# Minibinder variants against a Psychrobacter DUF523 protein

The target was a DUF523 domain-containing protein from Psychrobacter, possibly a single domain of it.

Target sequence: MVANNAKEALLVSACLLGQRVRYDGGHAQLADNELLTQLRSKFTVIAICPEILGGLATPRPAAEIQQRGGGIEVVDCAGQSVSAAFIKGAEQASIIAQQQQVTRALLKSKSPSCGRGLIYDGSFTSQLCQGDGITVQHLQALGIEVYHEGEIGLLLDDN

The site combined helical residues, including Ile52, Leu53 and several between Lys88 and Gln100, with a strand from Thr44 to Ile48 and loops around Gln19 and Gly55 to Thr58. The binder was a helical miniprotein of 64 residues.

Starting design: SYNFFYEVIKELGLDEEEQEIFMEFIHELLANDPEMRRLYSEDPEEFKARFRERFEKYLAEKKQ

Predicted complex (target, then binder):
Amino acid sequence: MVANNAKEALLVSACLLGQRVRYDGGHAQLADNELLTQLRSKFTVIAICPEILGGLATPRPAAEIQQRGGGIEVVDCAGQSVSAAFIKGAEQASIIAQQQQVTRALLKSKSPSCGRGLIYDGSFTSQLCQGDGITVQHLQALGIEVYHEGEIGLLLDDN
Amino acid sequence: SYNFFYEVIKELGLDEEEQEIFMEFIHELLANDPEMRRLYSEDPEEFKARFRERFEKYLAEKKQ
Repeated sequence: MVANNAKEALLVSACLLGQRVRYDGGHAQLADNELLTQLRSKFTVIAICPEILGGLATPRPAAEIQQRGGGIEVVDCAGQSVSAAFIKGAEQASIIAQQQQVTRALLKSKSPSCGRGLIYDGSFTSQLCQGDGITVQHLQALGIEVYHEGEIGLLLDDN
Repeated sequence: SYNFFYEVIKELGLDEEEQEIFMEFIHELLANDPEMRRLYSEDPEEFKARFRERFEKYLAEKKQ
């Protein structure tokens, strides 16, 4: 344990840190290394990939959230429901966030797990709609503020 | 709910750098090892035992 470390813990999508956990086997590492360096200087970074923590492999079929009759379902492009895995991953992220006293998260935009405010609409046609990914919904229910990679400046410049 | 991550961190006394290594390792393991993924879902006690053995070895090798 790092002694006297008073840095705030920040939950970060693992793919933004360069881990190859995205559905296509890739990453979404931040292009600006200075931003990543500043994040690690200001925060204790806790990497999570909820889809992996929910038991999904890399690579895996792309998934989108669909509205179905009485609720929300996460469906992959092969037509299989992956809702249970997404929920398990969100629960694991929530447990980690609570145990590490996380109050803020930096999560990958548009993801059916990590997207805040804007996600794909479930048609698999690259159409966006208003909505939150499954993990975002869980974290926000805990009062955790979620930012996406385009909002890193807000995290670095806050009081 | 599964308290595995916190237990490993506390039991091994992982510092901040080692905790980052821990999260990287678990993501890589679950992403790429079908048997460990199966155990993660179906047999958490066996998963924990095998994970700890593999992670301690990995951490020792990484620090050399």

All structures were computed, and every statement about binding came from a prediction of the interface, with nothing measured. Each variant was made from the running best, initially the starting design, and compared with it.

## 1. p.Ser1Asp and p.Leu30Phe

Scoring p.Ser1Asp with p.Leu30Phe suggested far poorer predicted binding. Binder Ser1 had made no steady target contact, while Leu30 in helix 2 had rested against target Ile52. The variant could not be placed confidently, and neither change could be blamed separately. Both were dropped.

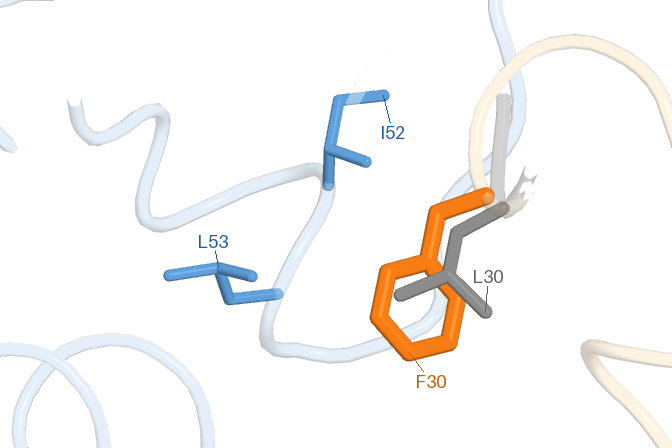
Close-up of p.Leu30Phe overlaid on the earlier pose, with the old side chain gray, the new one orange and target Ile52 and Leu53 blue. Throughout, dashed lines are the polar contacts of just the one model drawn; some don't hold up in repeat predictions, and the text doesn't count them.

## 2. p.Arg37Trp

The predicted effect of p.Arg37Trp on binding was strongly unfavorable. Binder Arg37, in helix 3, had lain against target Ala57, and with tryptophan no reliable pose emerged. A rigid indole may have fitted this target loop less well than a flexible, charged chain. Arginine stayed.

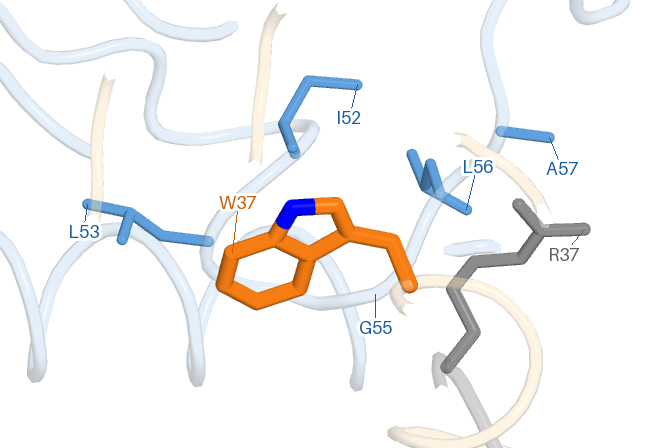
The p.Arg37Trp change beside target Gly55, Leu56 and Ala57.

## 3. p.Ile9Lys

With p.Ile9Lys, computed target engagement was greatly reduced relative to the running best. Binder Ile9, in helix 1, had no consistent target partner, so no lost contact at that position explained the variant's uncertain placement. Putting a charge at a hydrophobic position may have disturbed the binder's own packing. The change was discarded.

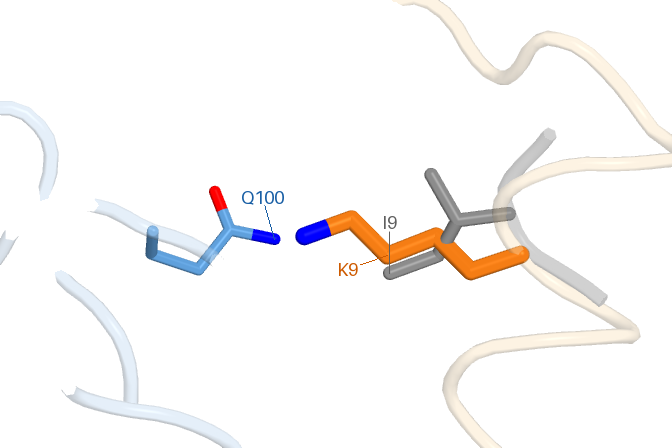
The p.Ile9Lys change overlaid on the earlier pose, with target Gln100.

## 4. p.Glu16Arg and p.His27Tyr

The binder carrying p.Glu16Arg and p.His27Tyr underperformed the running best in predicted binding. In helix 2, Glu16 had formed a salt bridge with target Lys7 and a hydrogen bond to target Thr44. Binder His27 had hydrogen-bonded to target Gln19 and the Cys49 backbone, nestling against Ala47 to Cys49, Ile52 and Leu53. No dependable pose remained. Charge reversal, the larger ring or both could have been responsible, and neither change was kept.

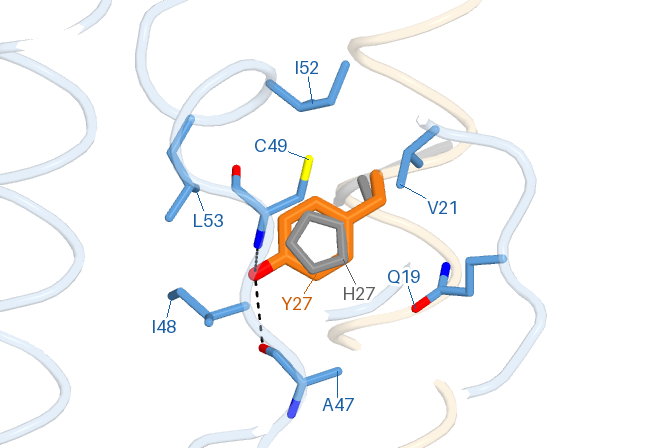
The p.His27Tyr change among target Gln19, Ala47, Cys49, Ile52 and Leu53.

## 5. p.Gln19Glu

When it came to p.Gln19Glu, predicted binding got worse. Binder Gln19, in helix 2, only grazed target Gln100, and glutamate did likewise, so the contacts did not explain the loss. As the two side chains are similar in shape, the added charge was a plausible cause. Glutamine was retained.

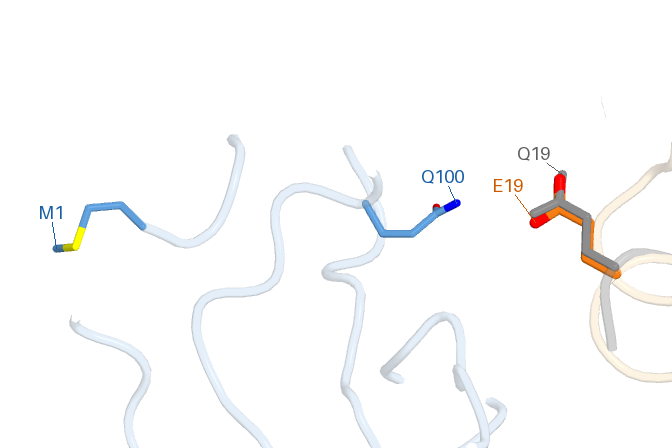
The p.Gln19Glu change with target Met1 and Gln100.

## 6. p.Arg37Phe

Modeling suggested that, upon p.Arg37Phe, the binder lost much of its affinity. Arginine's contact with target Ala57 gave way to a complex with no trustworthy arrangement. Together with the tryptophan result, this implied that the position needed arginine's charge or flexibility, which neither ring supplied. The starting design remained the running best.

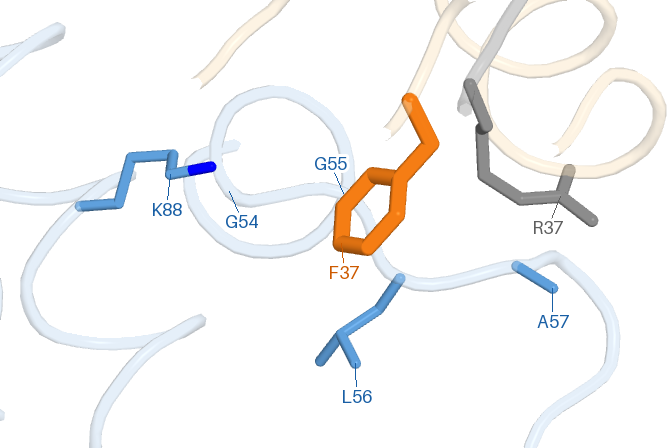
The p.Arg37Phe change with target Gly54 to Ala57 and Lys88.

## 7. p.Tyr6Phe

Scoring p.Tyr6Phe pointed to better predicted binding. Binder Tyr6, in helix 1, had leaned on target Gln99, whereas phenylalanine reached target Ile95, Ile96, Gln99 and Gln100. Losing the hydroxyl probably let the ring settle onto this partly hydrophobic helix face. The pose shifted, adding a backbone hydrogen bond between binder Glu24 and target Gln19 and bringing binder Tyr40 against target Gly55. This variant became the running best.

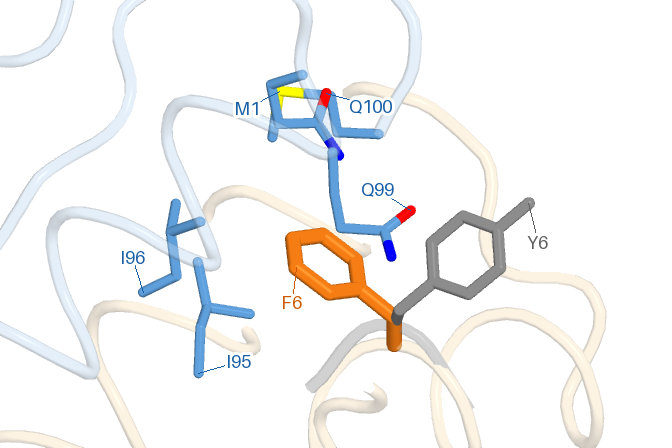
The p.Tyr6Phe change with target Ile95, Ile96, Gln99 and Gln100.

## 8. p.Gln19Lys

For p.Gln19Lys, the computed effect on binding was highly unfavorable. Binder Gln19 had no stable target contact in the running best, and the lysine variant could not be positioned reliably. Contacts offered no explanation, but both charges had now fared poorly here, suggesting surroundings unsuited to a charged group. The change was dropped.

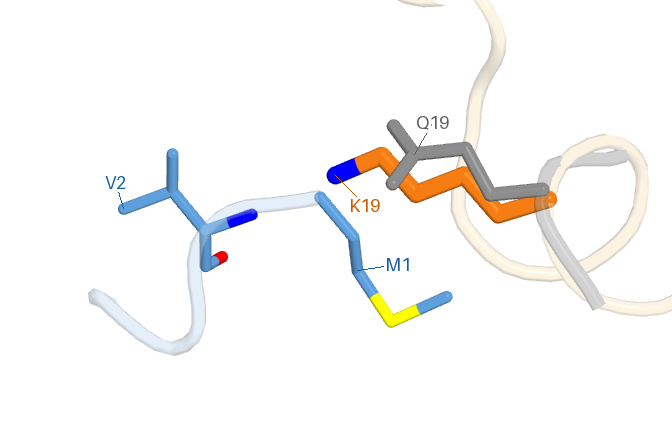
The p.Gln19Lys change overlaid on the earlier pose, with target Met1 and Val2.

## 9. p.Glu24Asn

After p.Glu24Asn, predicted target engagement was comparable to the running best. This helix 2 position still lay against target Gln19 but lost its backbone hydrogen bond there. Binder Phe5 left target Leu53, while binder Glu16 gained a salt bridge to target Lys7 and binder His27 picked up target Gln19 and Ala47. The gains and losses may have balanced, and Glu24 stayed.

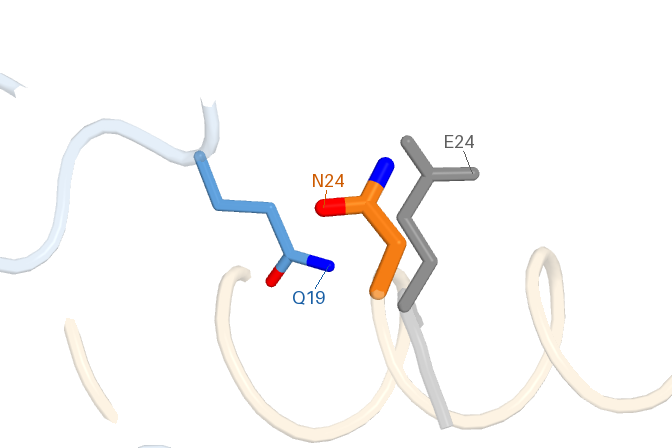
The p.Glu24Asn change beside target Gln19.

## 10. p.Leu30Phe

The binder carrying p.Leu30Phe as its only new change fell far short of the running best in predicted binding. Leucine had fitted against target Ile52 and Leu53, whereas phenylalanine left the pose unresolved. The ring may have been too bulky for this arrangement of the interface, and it was not carried forward.

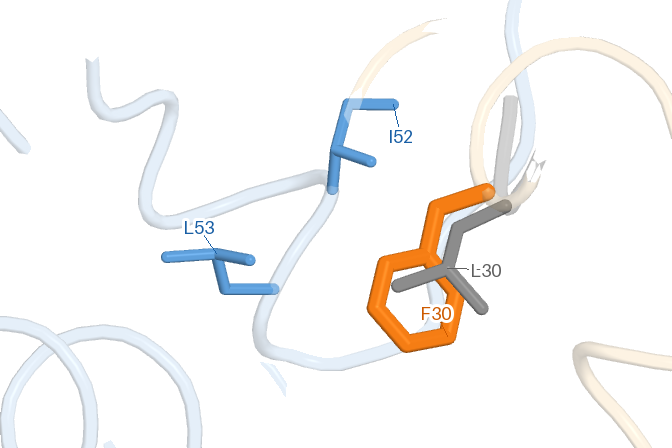
The p.Leu30Phe change overlaid on the earlier pose, with target Ile52 and Leu53.

## 11. p.Ser1Tyr

As for p.Ser1Tyr, modeled binding got worse. At the binder's N terminus, a glancing contact with target Ile95 became an equally faint one with target Gln92. Elsewhere, binder Asn3, Glu16 and His27 gained contacts with target Gln99, Lys7 and Ala47, respectively, while binder Phe5 lost target Leu53 and binder Glu24 lost its backbone hydrogen bond. This mixed exchange gave no clear cause, and serine stayed.

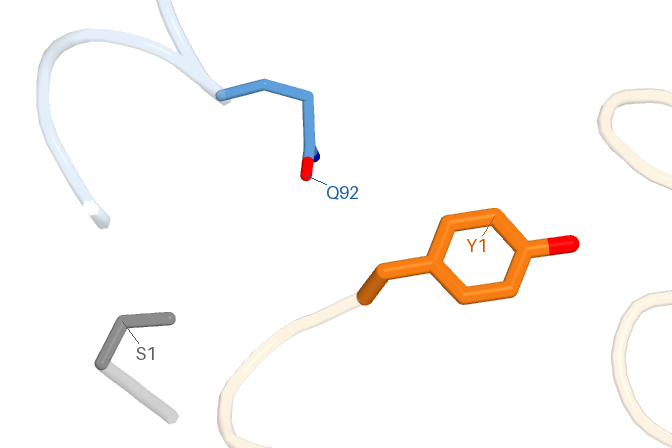
The p.Ser1Tyr change near target Gln92, with the old binder overlaid on the new pose.

## 12. p.Phe6Tyr and p.Glu24Met

Modeling suggested that, upon p.Phe6Tyr and p.Glu24Met, the binder roughly retained its affinity. Tyrosine kept target Gln99 but gave up Ile95, Ile96 and Gln100. Methionine preserved both the packing and the backbone hydrogen bond with target Gln19. Given variant 7, methionine may have offset a cost of tyrosine, but it was never tested alone. Neither change was adopted.

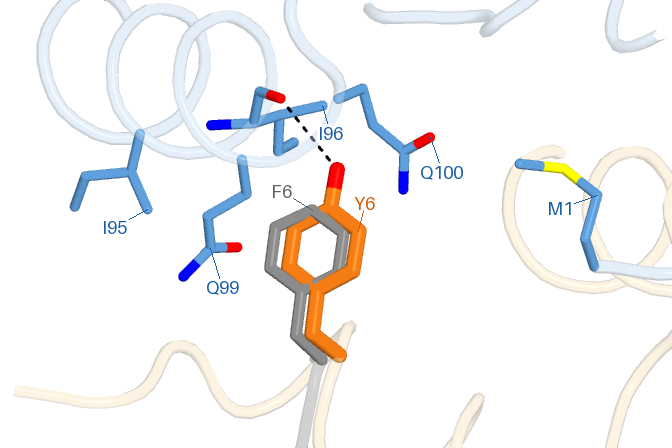
The p.Phe6Tyr change with target Ile95, Ile96, Gln99 and Gln100.

## 13. p.Tyr40Leu

Scoring p.Tyr40Leu indicated much poorer predicted binding. Binder Tyr40, in helix 3, had hydrogen-bonded to the backbone of target Leu53 and lain against Leu53, Gly55 and Lys88. Leucine, shorter and without a hydroxyl, merely brushed Leu53, and binder Glu24 also lost its backbone hydrogen bond. New contacts from binder Glu16 and His27 apparently could not compensate, so tyrosine stayed.

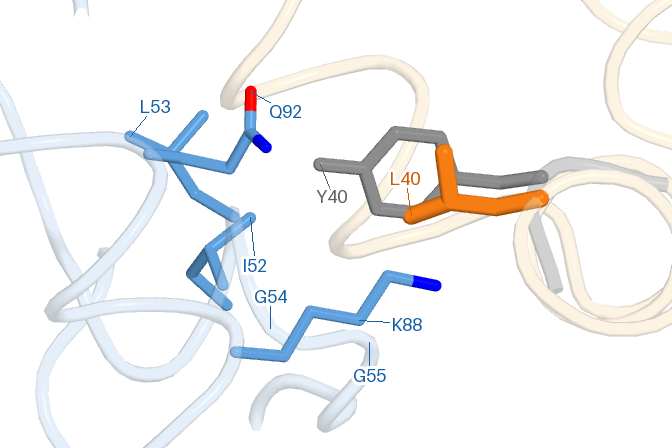
The p.Tyr40Leu change with target Leu53, Gly54, Gly55 and Lys88.

## 14. p.Tyr40Gln

The modeled effect of p.Tyr40Gln on binding was strongly unfavorable. Glutamine can donate a hydrogen bond, as tyrosine had to the target Leu53 backbone, yet no convincing pose was found. Since neither a hydrophobic nor a polar substitute served, the site probably needed ring and hydroxyl together. The change was rejected.

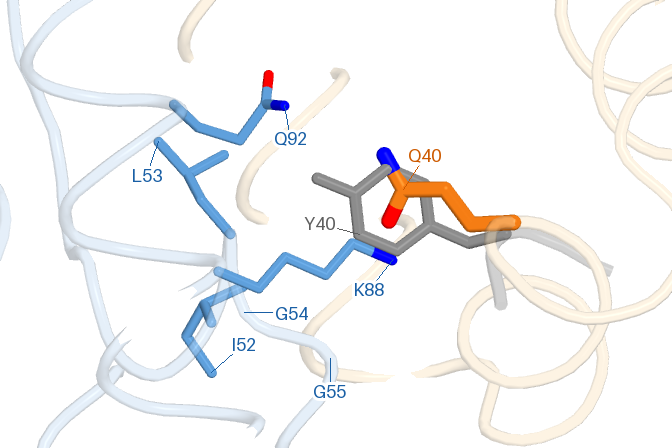
The p.Tyr40Gln change overlaid on the earlier pose, with target Leu53, Gly55 and Lys88.

## 15. p.Gln19Met

With p.Gln19Met, predicted target engagement improved relative to the running best. Where binder Gln19 had lacked a steady partner, methionine met target Ile46 and Gln100. A flexible, nonpolar chain plausibly suited the strand's isoleucine better than glutamine or either charged replacement had.

Binder Met23 also gained contacts with target Ala47 and Ile96, and binder Glu16 paired with target Lys7, although binder Glu24 lost its backbone hydrogen bond. The change joined p.Tyr6Phe in the running best.

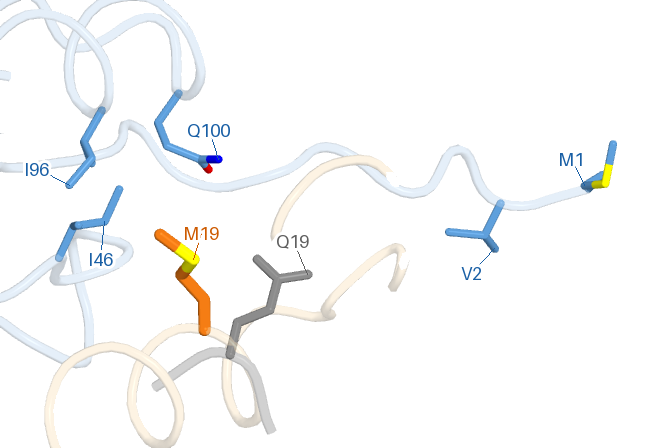
The p.Gln19Met change with target Ile46, Ile96 and Gln100.

## 16. p.Leu30Phe and p.Ser41Asp

The binder carrying p.Leu30Phe and p.Ser41Asp outperformed the running best in predicted binding. Phenylalanine kept leucine's contact with target Ile52 and added Gly55. In helix 3, binder Ser41 had scarcely reached target Lys88, whereas the negatively charged aspartate formed a salt bridge with it.

The pose shifted. Binder Ile9 met target Ile96, binder Glu20 gained a backbone hydrogen bond with target Gln19, and binder Met19 left target Gln100. Binder Glu16 traded its bonds to target Lys7 and Thr44 for one to the Val45 backbone.

Phe30 had fared very poorly in variants 1 and 10, so the salt bridge, the presence of Met19 or the new pose may have accommodated it. Asp41 was never tested alone, and neither change could take sole credit. Both were carried forward.

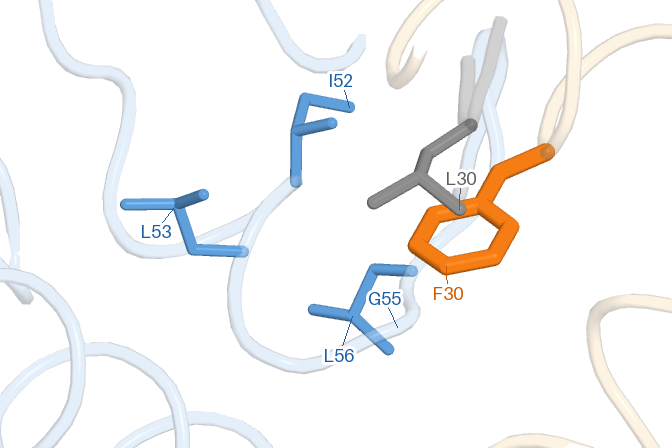
The p.Leu30Phe change with target Ile52, Leu53, Gly55 and Leu56.

## 17. p.Asp15Leu

When it came to p.Asp15Leu, computed binding worsened. Neither residue at this binder loop position contacted the target steadily, and binder His27 even gained a hydrogen bond to target Thr58, so the contacts left the loss unexplained. Aspartate often caps the start of a helix and may have done so for helix 2. It was retained.

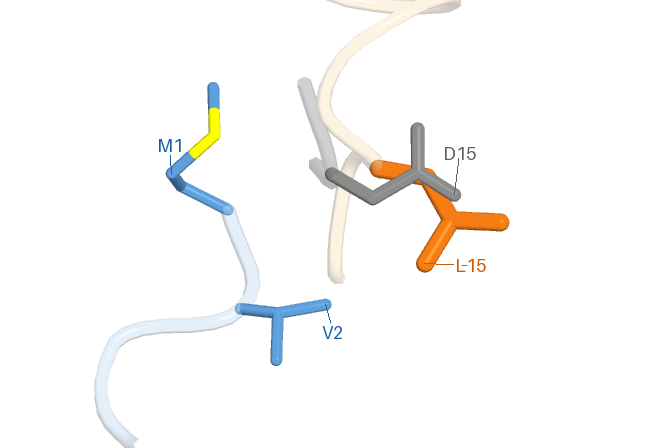
The p.Asp15Leu change with target Met1 and Val2.

## 18. p.Lys10Glu

Modeling suggested that affinity stayed about the same upon p.Lys10Glu. Both side chains at this helix 1 position only skimmed target Gln99, which may be why charge reversal mattered little. Binder Phe6 gained a backbone hydrogen bond with that glutamine and binder Ile9 came against it, without evident benefit. The change was not kept.

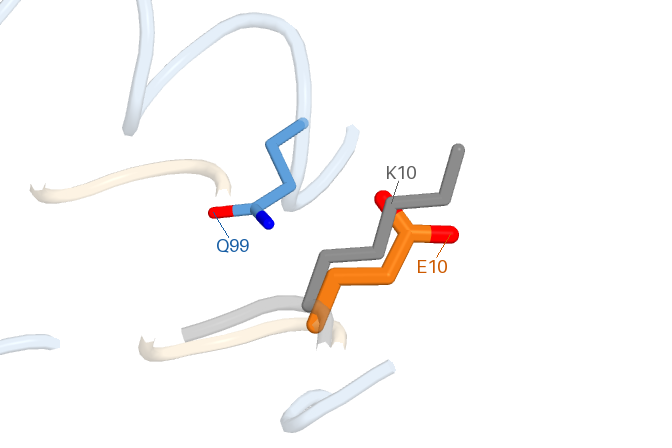
The p.Lys10Glu change beside target Gln99.

## The final design

The overall best was variant 16, carrying p.Tyr6Phe, p.Gln19Met, p.Leu30Phe and p.Ser41Asp. Its predicted binding was far better than that of the starting design, and its interface was modeled with confidence.

Final sequence: SYNFFFEVIKELGLDEEEMEIFMEFIHELFANDPEMRRLYDEDPEEFKARFRERFEKYLAEKKQ

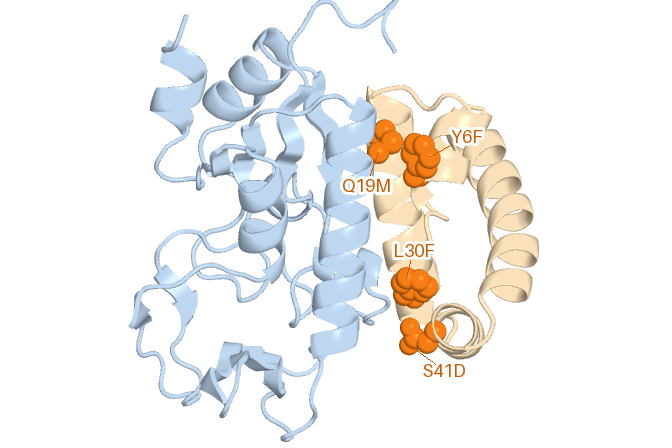
The whole final complex, with the target pale blue, the binder pale orange and side chains that differ from the start as orange spheres.

## What the predictions favored against this target

The predictions favored nonpolar side chains facing the target's isoleucines and Leu53. The clearest gains came from phenylalanine at binder position 6, against the target helix bearing Ile95, and methionine at position 19, which reached target Ile46 when introduced. In the final model, binder Phe5, Met23, Ile26, His27 and Phe30 covered the target's Ile52 and Leu53 patch, and binder Ile9 met target Ile96. Of these, Phe5, Met23 and Ile26 were never varied, and His27 was never varied alone.

Around that patch, the predictions favored tyrosine at binder position 40, bonded to the target Leu53 backbone, and arginine at 37, against target Ala57. Acidic binder residues at 20 and 41 paired with target Arg40 and Lys88, and binder Glu16 bonded to the target strand, though their separate contributions were not established. Phe30 was favored only alongside Asp41 in a binder already carrying Met19, while positions 10 and 24 tolerated the replacements tried.

The binder changes to avoid, by these predictions, were either charge at 19, lysine at 9, aromatic rings at 37, leucine or glutamine at 40, and Phe30 without those companions. Tyrosine at 1, leucine at 15 and the pairing of Arg16 with Tyr27 were also disfavored.